Substitutions in a minibinder against CheX

The target is the CheY-P phosphatase CheX from Sporomusaceae.

Target sequence: MDVKLINPFVDAVAAVMPQLGFAQISRGGLSAGDQYVTSKGLTVVVGVTNALTGSIAYNMTEDTARKIASTMMMGMPVAALDDMAQSAISEMVNMVTSNAVTSLGKMGVVVKLLPPGLVVGDNSKIKVSESKFLAIEIMVDSERLELNFGLGT

Starting binder sequence: DDDDEEEVEYYKEALQLIIDYIETYLTREYDLDEELDIIVEFGGKIYKLKTLRELINKLKDIKKNVDEDNLEDYKDMRITIGDFVIYLKDLQ

Modelled complex:
Amino acid sequence: MDVKLINPFVDAVAAVMPQLGFAQISRGGLSAGDQYVTSKGLTVVVGVTNALTGSIAYNMTEDTARKIASTMMMGMPVAALDDMAQSAISEMVNMVTSNAVTSLGKMGVVVKLLPPGLVVGDNSKIKVSESKFLAIEIMVDSERLELNFGLGT
Amino acid sequence: DDDDEEEVEYYKEALQLIIDYIETYLTREYDLDEELDIIVEFGGKIYKLKTLRELINKLKDIKKNVDEDNLEDYKDMRITIGDFVIYLKDLQ
Repeated sequence: MDVKLINPFVDAVAAVMPQLGFAQISRGGLSAGDQYVTSKGLTVVVGVTNALTGSIAYNMTEDTARKIASTMMMGMPVAALDDMAQSAISEMVNMVTSNAVTSLGKMGVVVKLLPPGLVVGDNSKIKVSESKFLAIEIMVDSERLELNFGLGT
Repeated sequence: DDDDEEEVEYYKEALQLIIDYIETYLTREYDLDEELDIIVEFGGKIYKLKTLRELINKLKDIKKNVDEDNLEDYKDMRITIGDFVIYLKDLQ
């Protein structure tokens, strides 16, 4: 996996989340894993094809997903991870991923996105790579957003 | 078929991904020789490092030395750069 091709996604979170009402975006951590991400509340998986092949998994706790959805809905309380909340998180993921794909295109890396898949709940194993993946945790104000990259050929 | 040999390969590959991330992404914010507050916890010891260059060299050495006899040292490895934490998933 060419790790420099992950940078556009990290930069995309920093560019997009302020548009959704968040103020401070910073790095929270880095880890490496083997094939599977363990879901921790809501996981949105985006397939990638063309110049890169694989997937990106956005993993967050239910509390984090509810807070992000609430902020995107102008502060409306979100008591459960219902269809409206899940749609809000999918929209956030699409905005971040589309921003990153535009940046990749400017680098000559043309990719195509598949529709996102949602996994609700914790402790599900979600395959993101045939081998190893890199997990990057980004702090969005007080919330932890985990991006898991299983990209390659 | 040896589970320990597969675990050795996992640590080598995971450490290589981490080294690559430091070399390609963190160097966008910090020069290799810029002084930072870096702590490496490995093999029950704490190492204080000052620069990304020292960290990269330490991680390359740690990666080079993994074998079936020292796997326990790797499962608790943790790197801290200020508030930024690096660790290995699925091995804790």

Every structure and outcome described here is a computed prediction, and none is an experimental measurement.

1. The first design combines R28->L and V85->S. R28, on the binder's first helix, forms a salt bridge with target D11, while V85, on its fourth strand, makes a backbone hydrogen bond with target L30. For this variant, the predicted strength of binding shrinks, and the starting design remains the parent. The model finds no reliable way to dock it. Leucine cannot pair with an aspartate's charge, and serine favors a strand less than valine does, so either could be responsible. Since they change together, neither can be singled out.

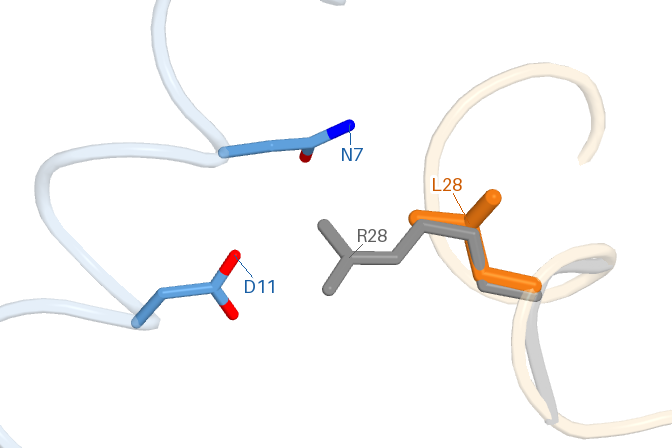
R28->L near target N7 and D11, with the variant overlaid on the parent's pose, the old side chain in gray, the new one in orange and target residues in blue. Throughout, dashed lines are the polar contacts of just the one model drawn; some don't hold up in repeat predictions, and the text doesn't count them.

2. I86->L alters a residue on the binder's fourth strand that rests against target L30. Compared with the parent, predicted binding is weaker, and the substitution is dropped. The variant has no dependable pose from which to read new contacts. The side chains are equal in size and similarly hydrophobic, so shape is the likely issue: isoleucine branches close to the backbone, which suits a strand and may fit better against the target's leucine.

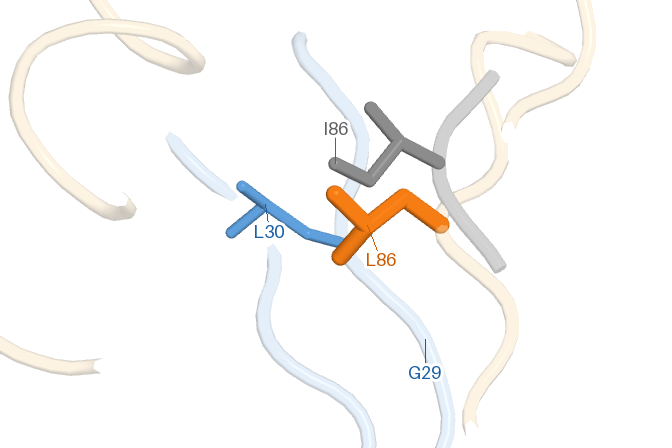
I86->L beside target G29 and L30.

3. Y30->F removes the hydroxyl from a binder loop residue that only grazes target R27. The binder bearing it is predicted to stick to the target far better than the parent, and it becomes the new parent. F30 makes the same marginal contact with R27, so the contacts do not explain the gain. Perhaps a plain hydrophobic ring sits more comfortably against the rest of the binder and steadies the end of the first helix.

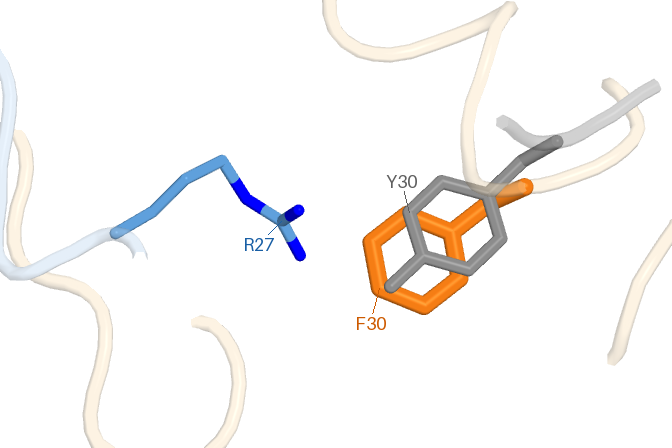
Y30->F with target R27.

4. A14->N puts a larger, polar side chain on the binder's first helix, where alanine just brushes target A32. In the prediction, this appears to impair binding severely, so the parent stays. No trustworthy complex emerges. A light contact can mean that a small residue occupies a tight space, and asparagine may be too bulky here. It is also much less favorable in a helix than alanine.

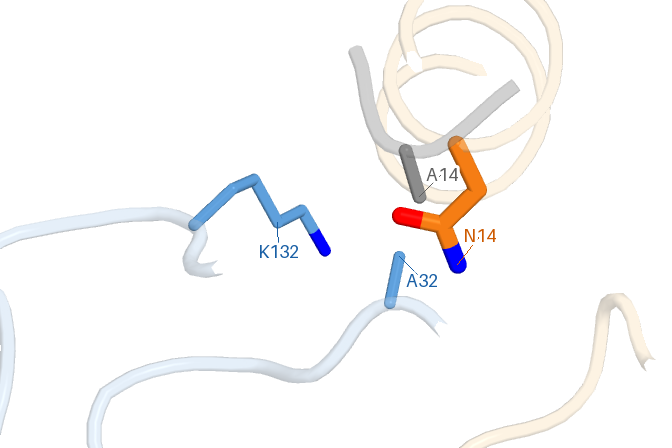
A14->N near target A32 and K132.

5. F84->Q replaces a ring on the binder's fourth strand that lies across target R27, G28, G29 and L30. The computed verdict is probably a much worse binder, and F84 is retained. Q84 still touches R27 and gains a hydrogen bond to the backbone of G28, but no longer covers G29 or L30. Elsewhere, binder I18 loses contact with target A32, and binder K89 loses its salt bridge to target E146. Glycines leave a flat stretch of backbone exposed, which a broad ring probably covers better than a narrow polar chain, even one that adds a hydrogen bond.

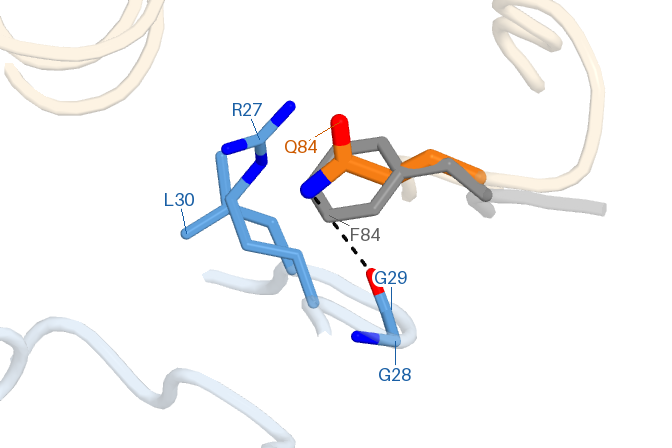
F84->Q against target R27, G28, G29 and L30.

6. L91->V shortens a loop residue near the binder's C-terminus that leans on target D34. Modelled binding strength falls sharply for this variant, which is not carried forward. Its placement on the target is uncertain. Valine may lack the reach to maintain the contact at this end of the interface, though without a firm pose that remains a guess.

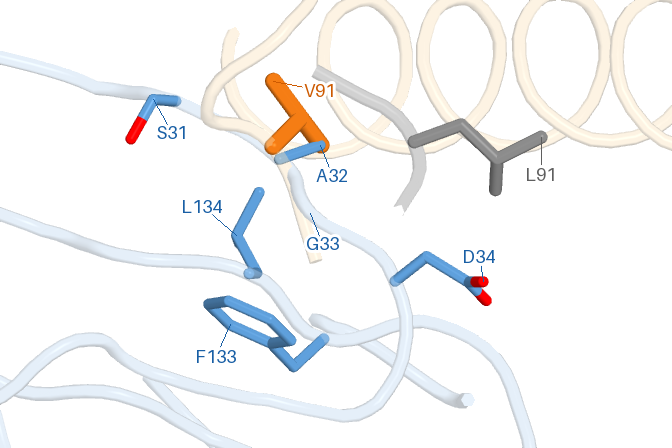
L91->V, overlaid on the parent's pose, near target S31, A32, G33, D34, F133 and L134.

7. F84->L swaps the ring spanning target R27 through L30 for an aliphatic side chain. Against the parent, the prediction is far weaker binding, so phenylalanine stays. L84 touches R27 and G28 but misses G29 and L30. Binder Y21 picks up target V3, while binder T24 loses that residue, I18 loses target S31, and the salt bridge from K89 to target E146 disappears. Leucine and glutamine give up the same part of the patch, which suggests that the ring's size and flatness matter beyond simple hydrophobicity.

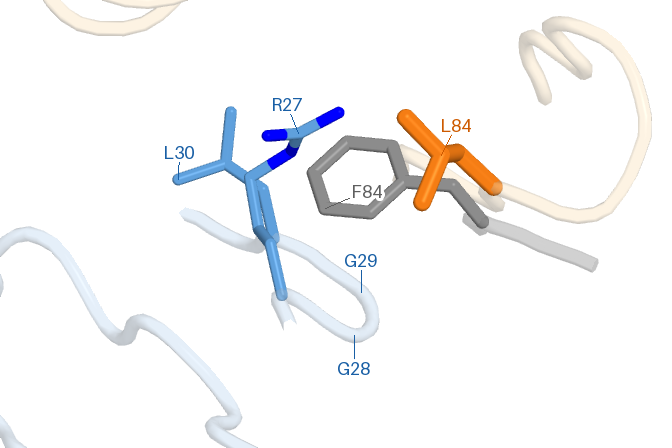
F84->L against target R27, G28, G29 and L30.

8. D20->L changes an acidic residue on the binder's first helix that contacts V3 on a target helix. This binder is expected to hold the target far less well than the parent, and it is set aside. The model cannot place it with confidence. Leucine looks like a natural partner for valine, so the known contact offers no explanation. The aspartate may be largely exposed to solvent, where its charge could be more useful than extra hydrophobic surface.

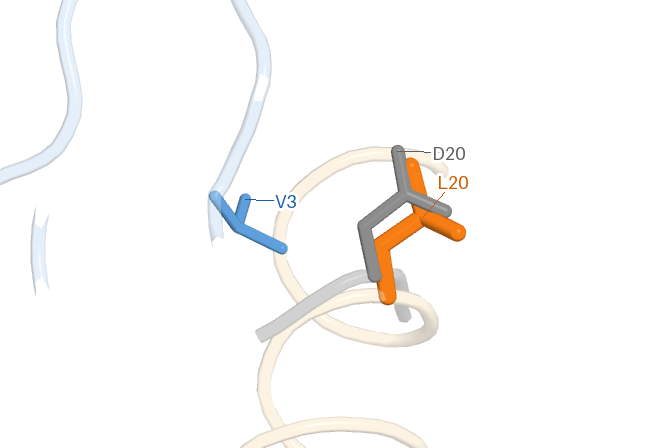
D20->L beside target V3.

9. Y10->F takes the hydroxyl off a tyrosine on the binder's first helix, which hydrogen-bonds to the backbone of target A32 and lies against G33, D34 and K132. The substitution appears to do great harm to predicted binding, and Y10 is kept. No convincing pose results. Phenylalanine preserves the ring but cannot make the hydrogen bond, so that bond is probably an important anchor. The same chemical change helps at binder position 30, where the tyrosine has no such partner on the target.

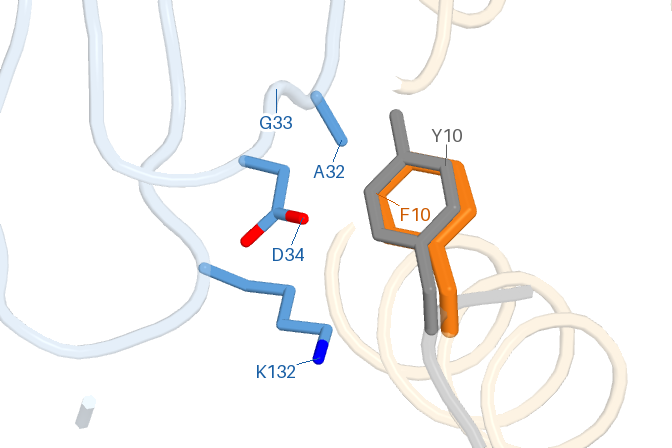
Y10->F among target A32, G33, D34 and K132.

10. F84->R puts a long, positively charged side chain in place of the ring covering target R27 through L30. The model marks it as probably a far poorer binder, leaving the parent unchanged. It yields no well-defined complex. Like glutamine and leucine, arginine lacks the aromatic ring that seems to suit this patch, and its charge may also be repelled by target R27.

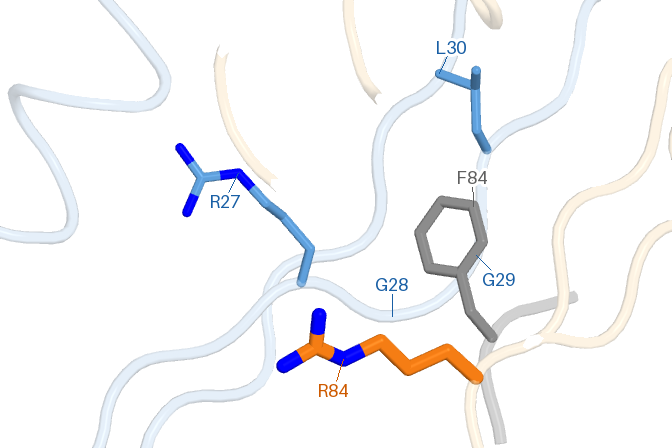
F84->R near target R27, G28, G29 and L30.

11. K89->R changes a residue in the loop after the binder's fourth strand. The lysine hydrogen-bonds to target S31, pairs its backbone with A32, lies against S31, A32, G33 and F133, and forms a salt bridge with E146. With arginine, the predicted strength of binding grows, and this design becomes the parent. R89 keeps all of those interactions and adds no new partner. Its broad, flat guanidinium group may engage the glutamate and the neighboring surface more effectively, although the contacts alone do not show why it does better.

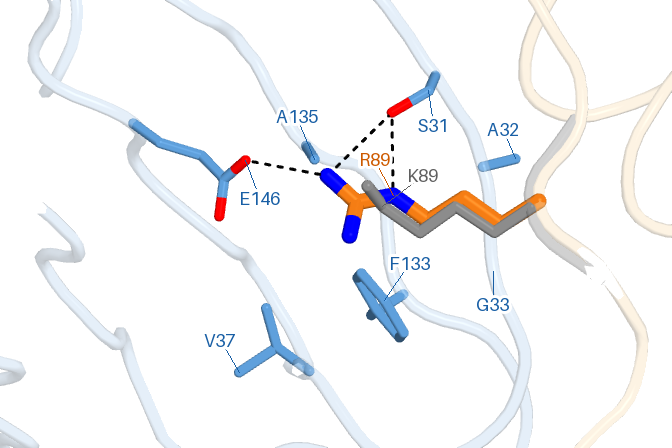
K89->R among target S31, A32, G33, V37, F133, A135 and E146.

12. This design pairs L26->R with I81->F. L26, on the binder's first helix, only skims target R27, and I81, on its third strand, has no consistent contact with the target. Relative to the parent, computed binding is stronger, and both substitutions are carried forward. Neither new residue holds a stable contact with the target. However, binder Y21 gains contact with target V3 and a hydrogen bond to N7, and binder Y25 gains a hydrogen bond to R27. The effect is plausibly indirect, through a small adjustment in how the helix sits, and it cannot be assigned to either substitution alone.

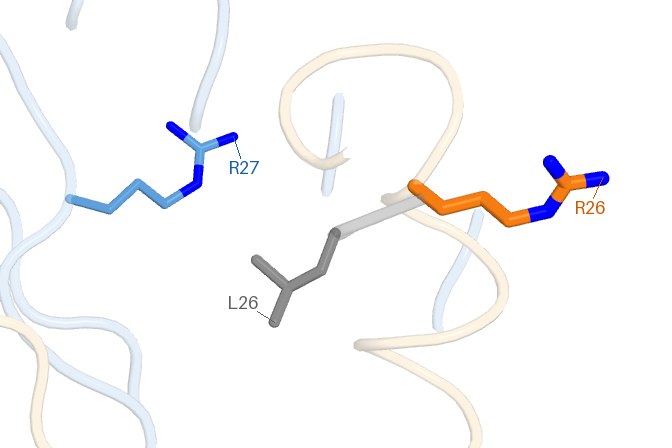
L26->R with target R27.

13. A14->N is now made on the parent carrying F30, R89, R26 and F81, where the alanine still touches target A32 only lightly. The resulting binder is predicted to stick far worse than the parent and is discarded. Once again there is no reliable pose. The gains made elsewhere do not seem to loosen the requirement for a small, helix-friendly residue here.

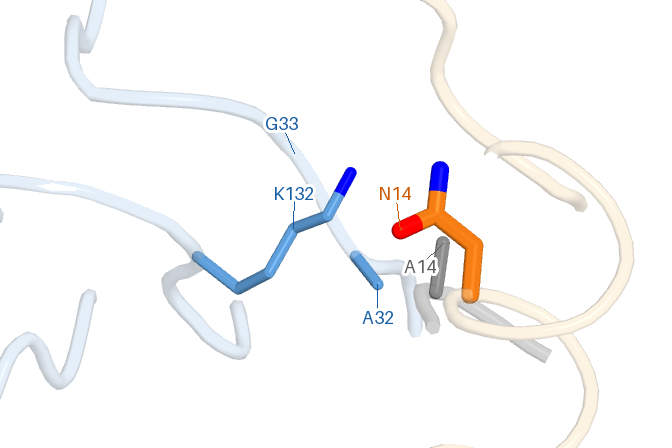
A14->N near target A32, G33 and K132.

14. Y87->K replaces a residue on the binder's fourth strand whose backbone hydrogen-bonds to target L30 and whose ring rests on S31. This appears to weaken modelled binding greatly, so tyrosine stays. K87 preserves the backbone bond but loses the contact with S31. Binder L17 gains contact with target L134, but binder Y10 loses its hydrogen bond to the A32 backbone and Y25 loses its bond to R27. Strand pairing alone seems insufficient, and the ring probably helps hold the binder in an orientation that supports those other bonds.

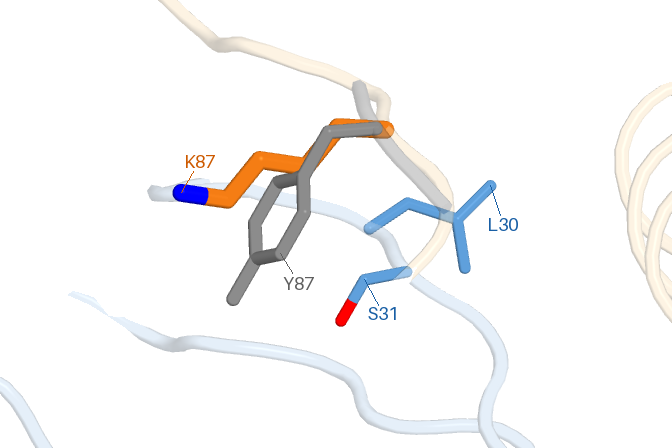
Y87->K beside target L30 and S31.

15. Y25->E introduces an acid on the binder's first helix, where tyrosine both lies against target R27 and hydrogen-bonds to it. By prediction, this is probably a neutral change, and the parent keeps Y25. E25 forms a salt bridge with the same arginine. The charge pair seems to compensate for the lost ring contact and hydrogen bond, so either chemistry can serve here.

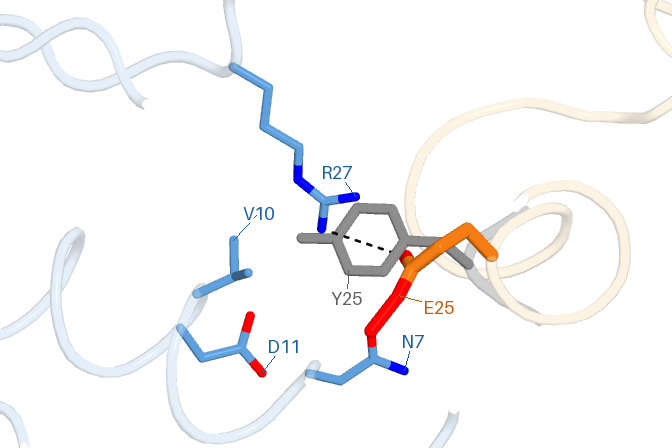
Y25->E near target N7, V10, D11 and R27.

16. A14->N and Y25->E are combined, replacing the binder alanine that brushes target A32 and the tyrosine that engages target R27. Predicted binding strength drops steeply for the pair, and neither is adopted. E25 lies against R27, forms a salt bridge with it and hydrogen-bonds to target N7. N14 presses against target A32, G33 and K132, while binder Y10 loses its hydrogen bond to A32 and its contacts with G33 and K132. Binder L17 gains contact with target L134. Since Y25->E alone is neutral and A14->N alone is very damaging, the asparagine is the likely cause. It appears to crowd Y10 out of its site, which could also explain the earlier results at position 14.

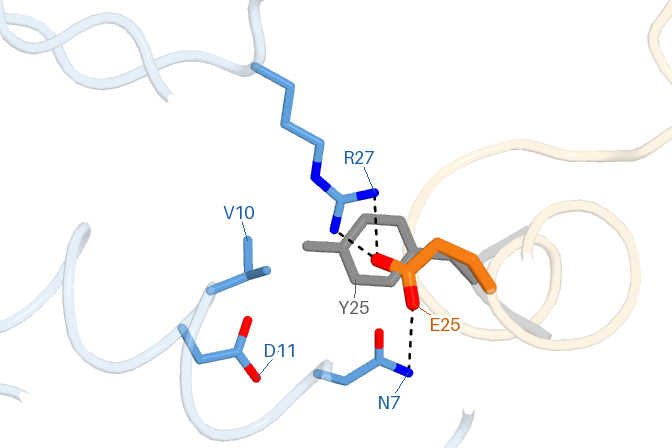
Y25->E, from the design that also carries A14->N, near target N7, V10, D11 and R27.

17. T80->V exchanges a hydroxyl for a methyl group on the binder's third strand, at a position with no lasting target contact. Set against the parent, predicted binding is about equivalent, and T80 remains. V80 also has no consistent contact with the target. Both residues are similar in shape and well suited to strands, which probably explains the tolerance.

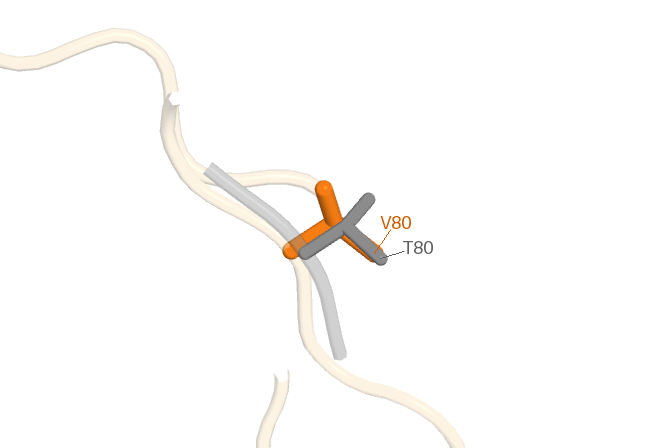
T80->V, with no target residue close enough to be drawn.

The best design overall is number 12, which carries L26->R, Y30->F, I81->F and K89->R. It has a confidently modelled interface and is predicted to bind far better than the starting design.

Final binder sequence: DDDDEEEVEYYKEALQLIIDYIETYRTREFDLDEELDIIVEFGGKIYKLKTLRELINKLKDIKKNVDEDNLEDYKDMRITFGDFVIYLRDLQ

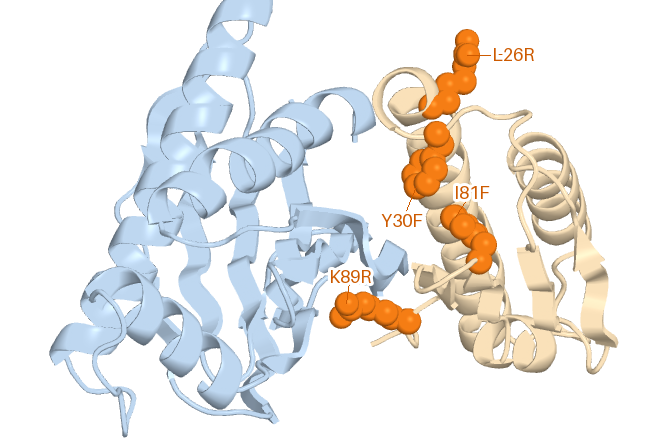
The whole final complex, with the target in pale blue, the binder in pale orange and side chains that differ from the start as orange spheres.

For this target, the predictions favor a binder that pairs a strand with the target strand running from R27 to D34 and lays a helix alongside it. Binder V85, Y87 and R89 supply the backbone hydrogen bonds. The preferred side chains are phenylalanine at 84 over the target's glycines, isoleucine at 86 against L30, tyrosine at 87 on S31, arginine at 89 toward E146 and leucine at 91 against D34.

On the binder's helix, the models favor tyrosine at 10 for its bond to the A32 backbone, with a small alanine at 14 leaving it room. Position 25 can meet target R27 with either tyrosine or glutamate. Binder L17, I18, Y21 and I22 cover hydrophobic target surface that includes M1, V3, L30, L134 and I136, while binder E13, R28 and E29 complement the charges of target K132, D11 and R27. None of those positions is tested alone, so their roles rest on the modelled contacts. Residues with little direct contact also matter, with phenylalanine favored at binder position 30 and R26 and F81 favored as a pair.

The predictions argue against removing the rings at binder positions 84 and 87, losing the hydroxyl at 10, crowding position 14 or shortening 91. They also caution against assuming that leucine suits any spot near a hydrophobic target residue, since it fares worse at both 20 and 86.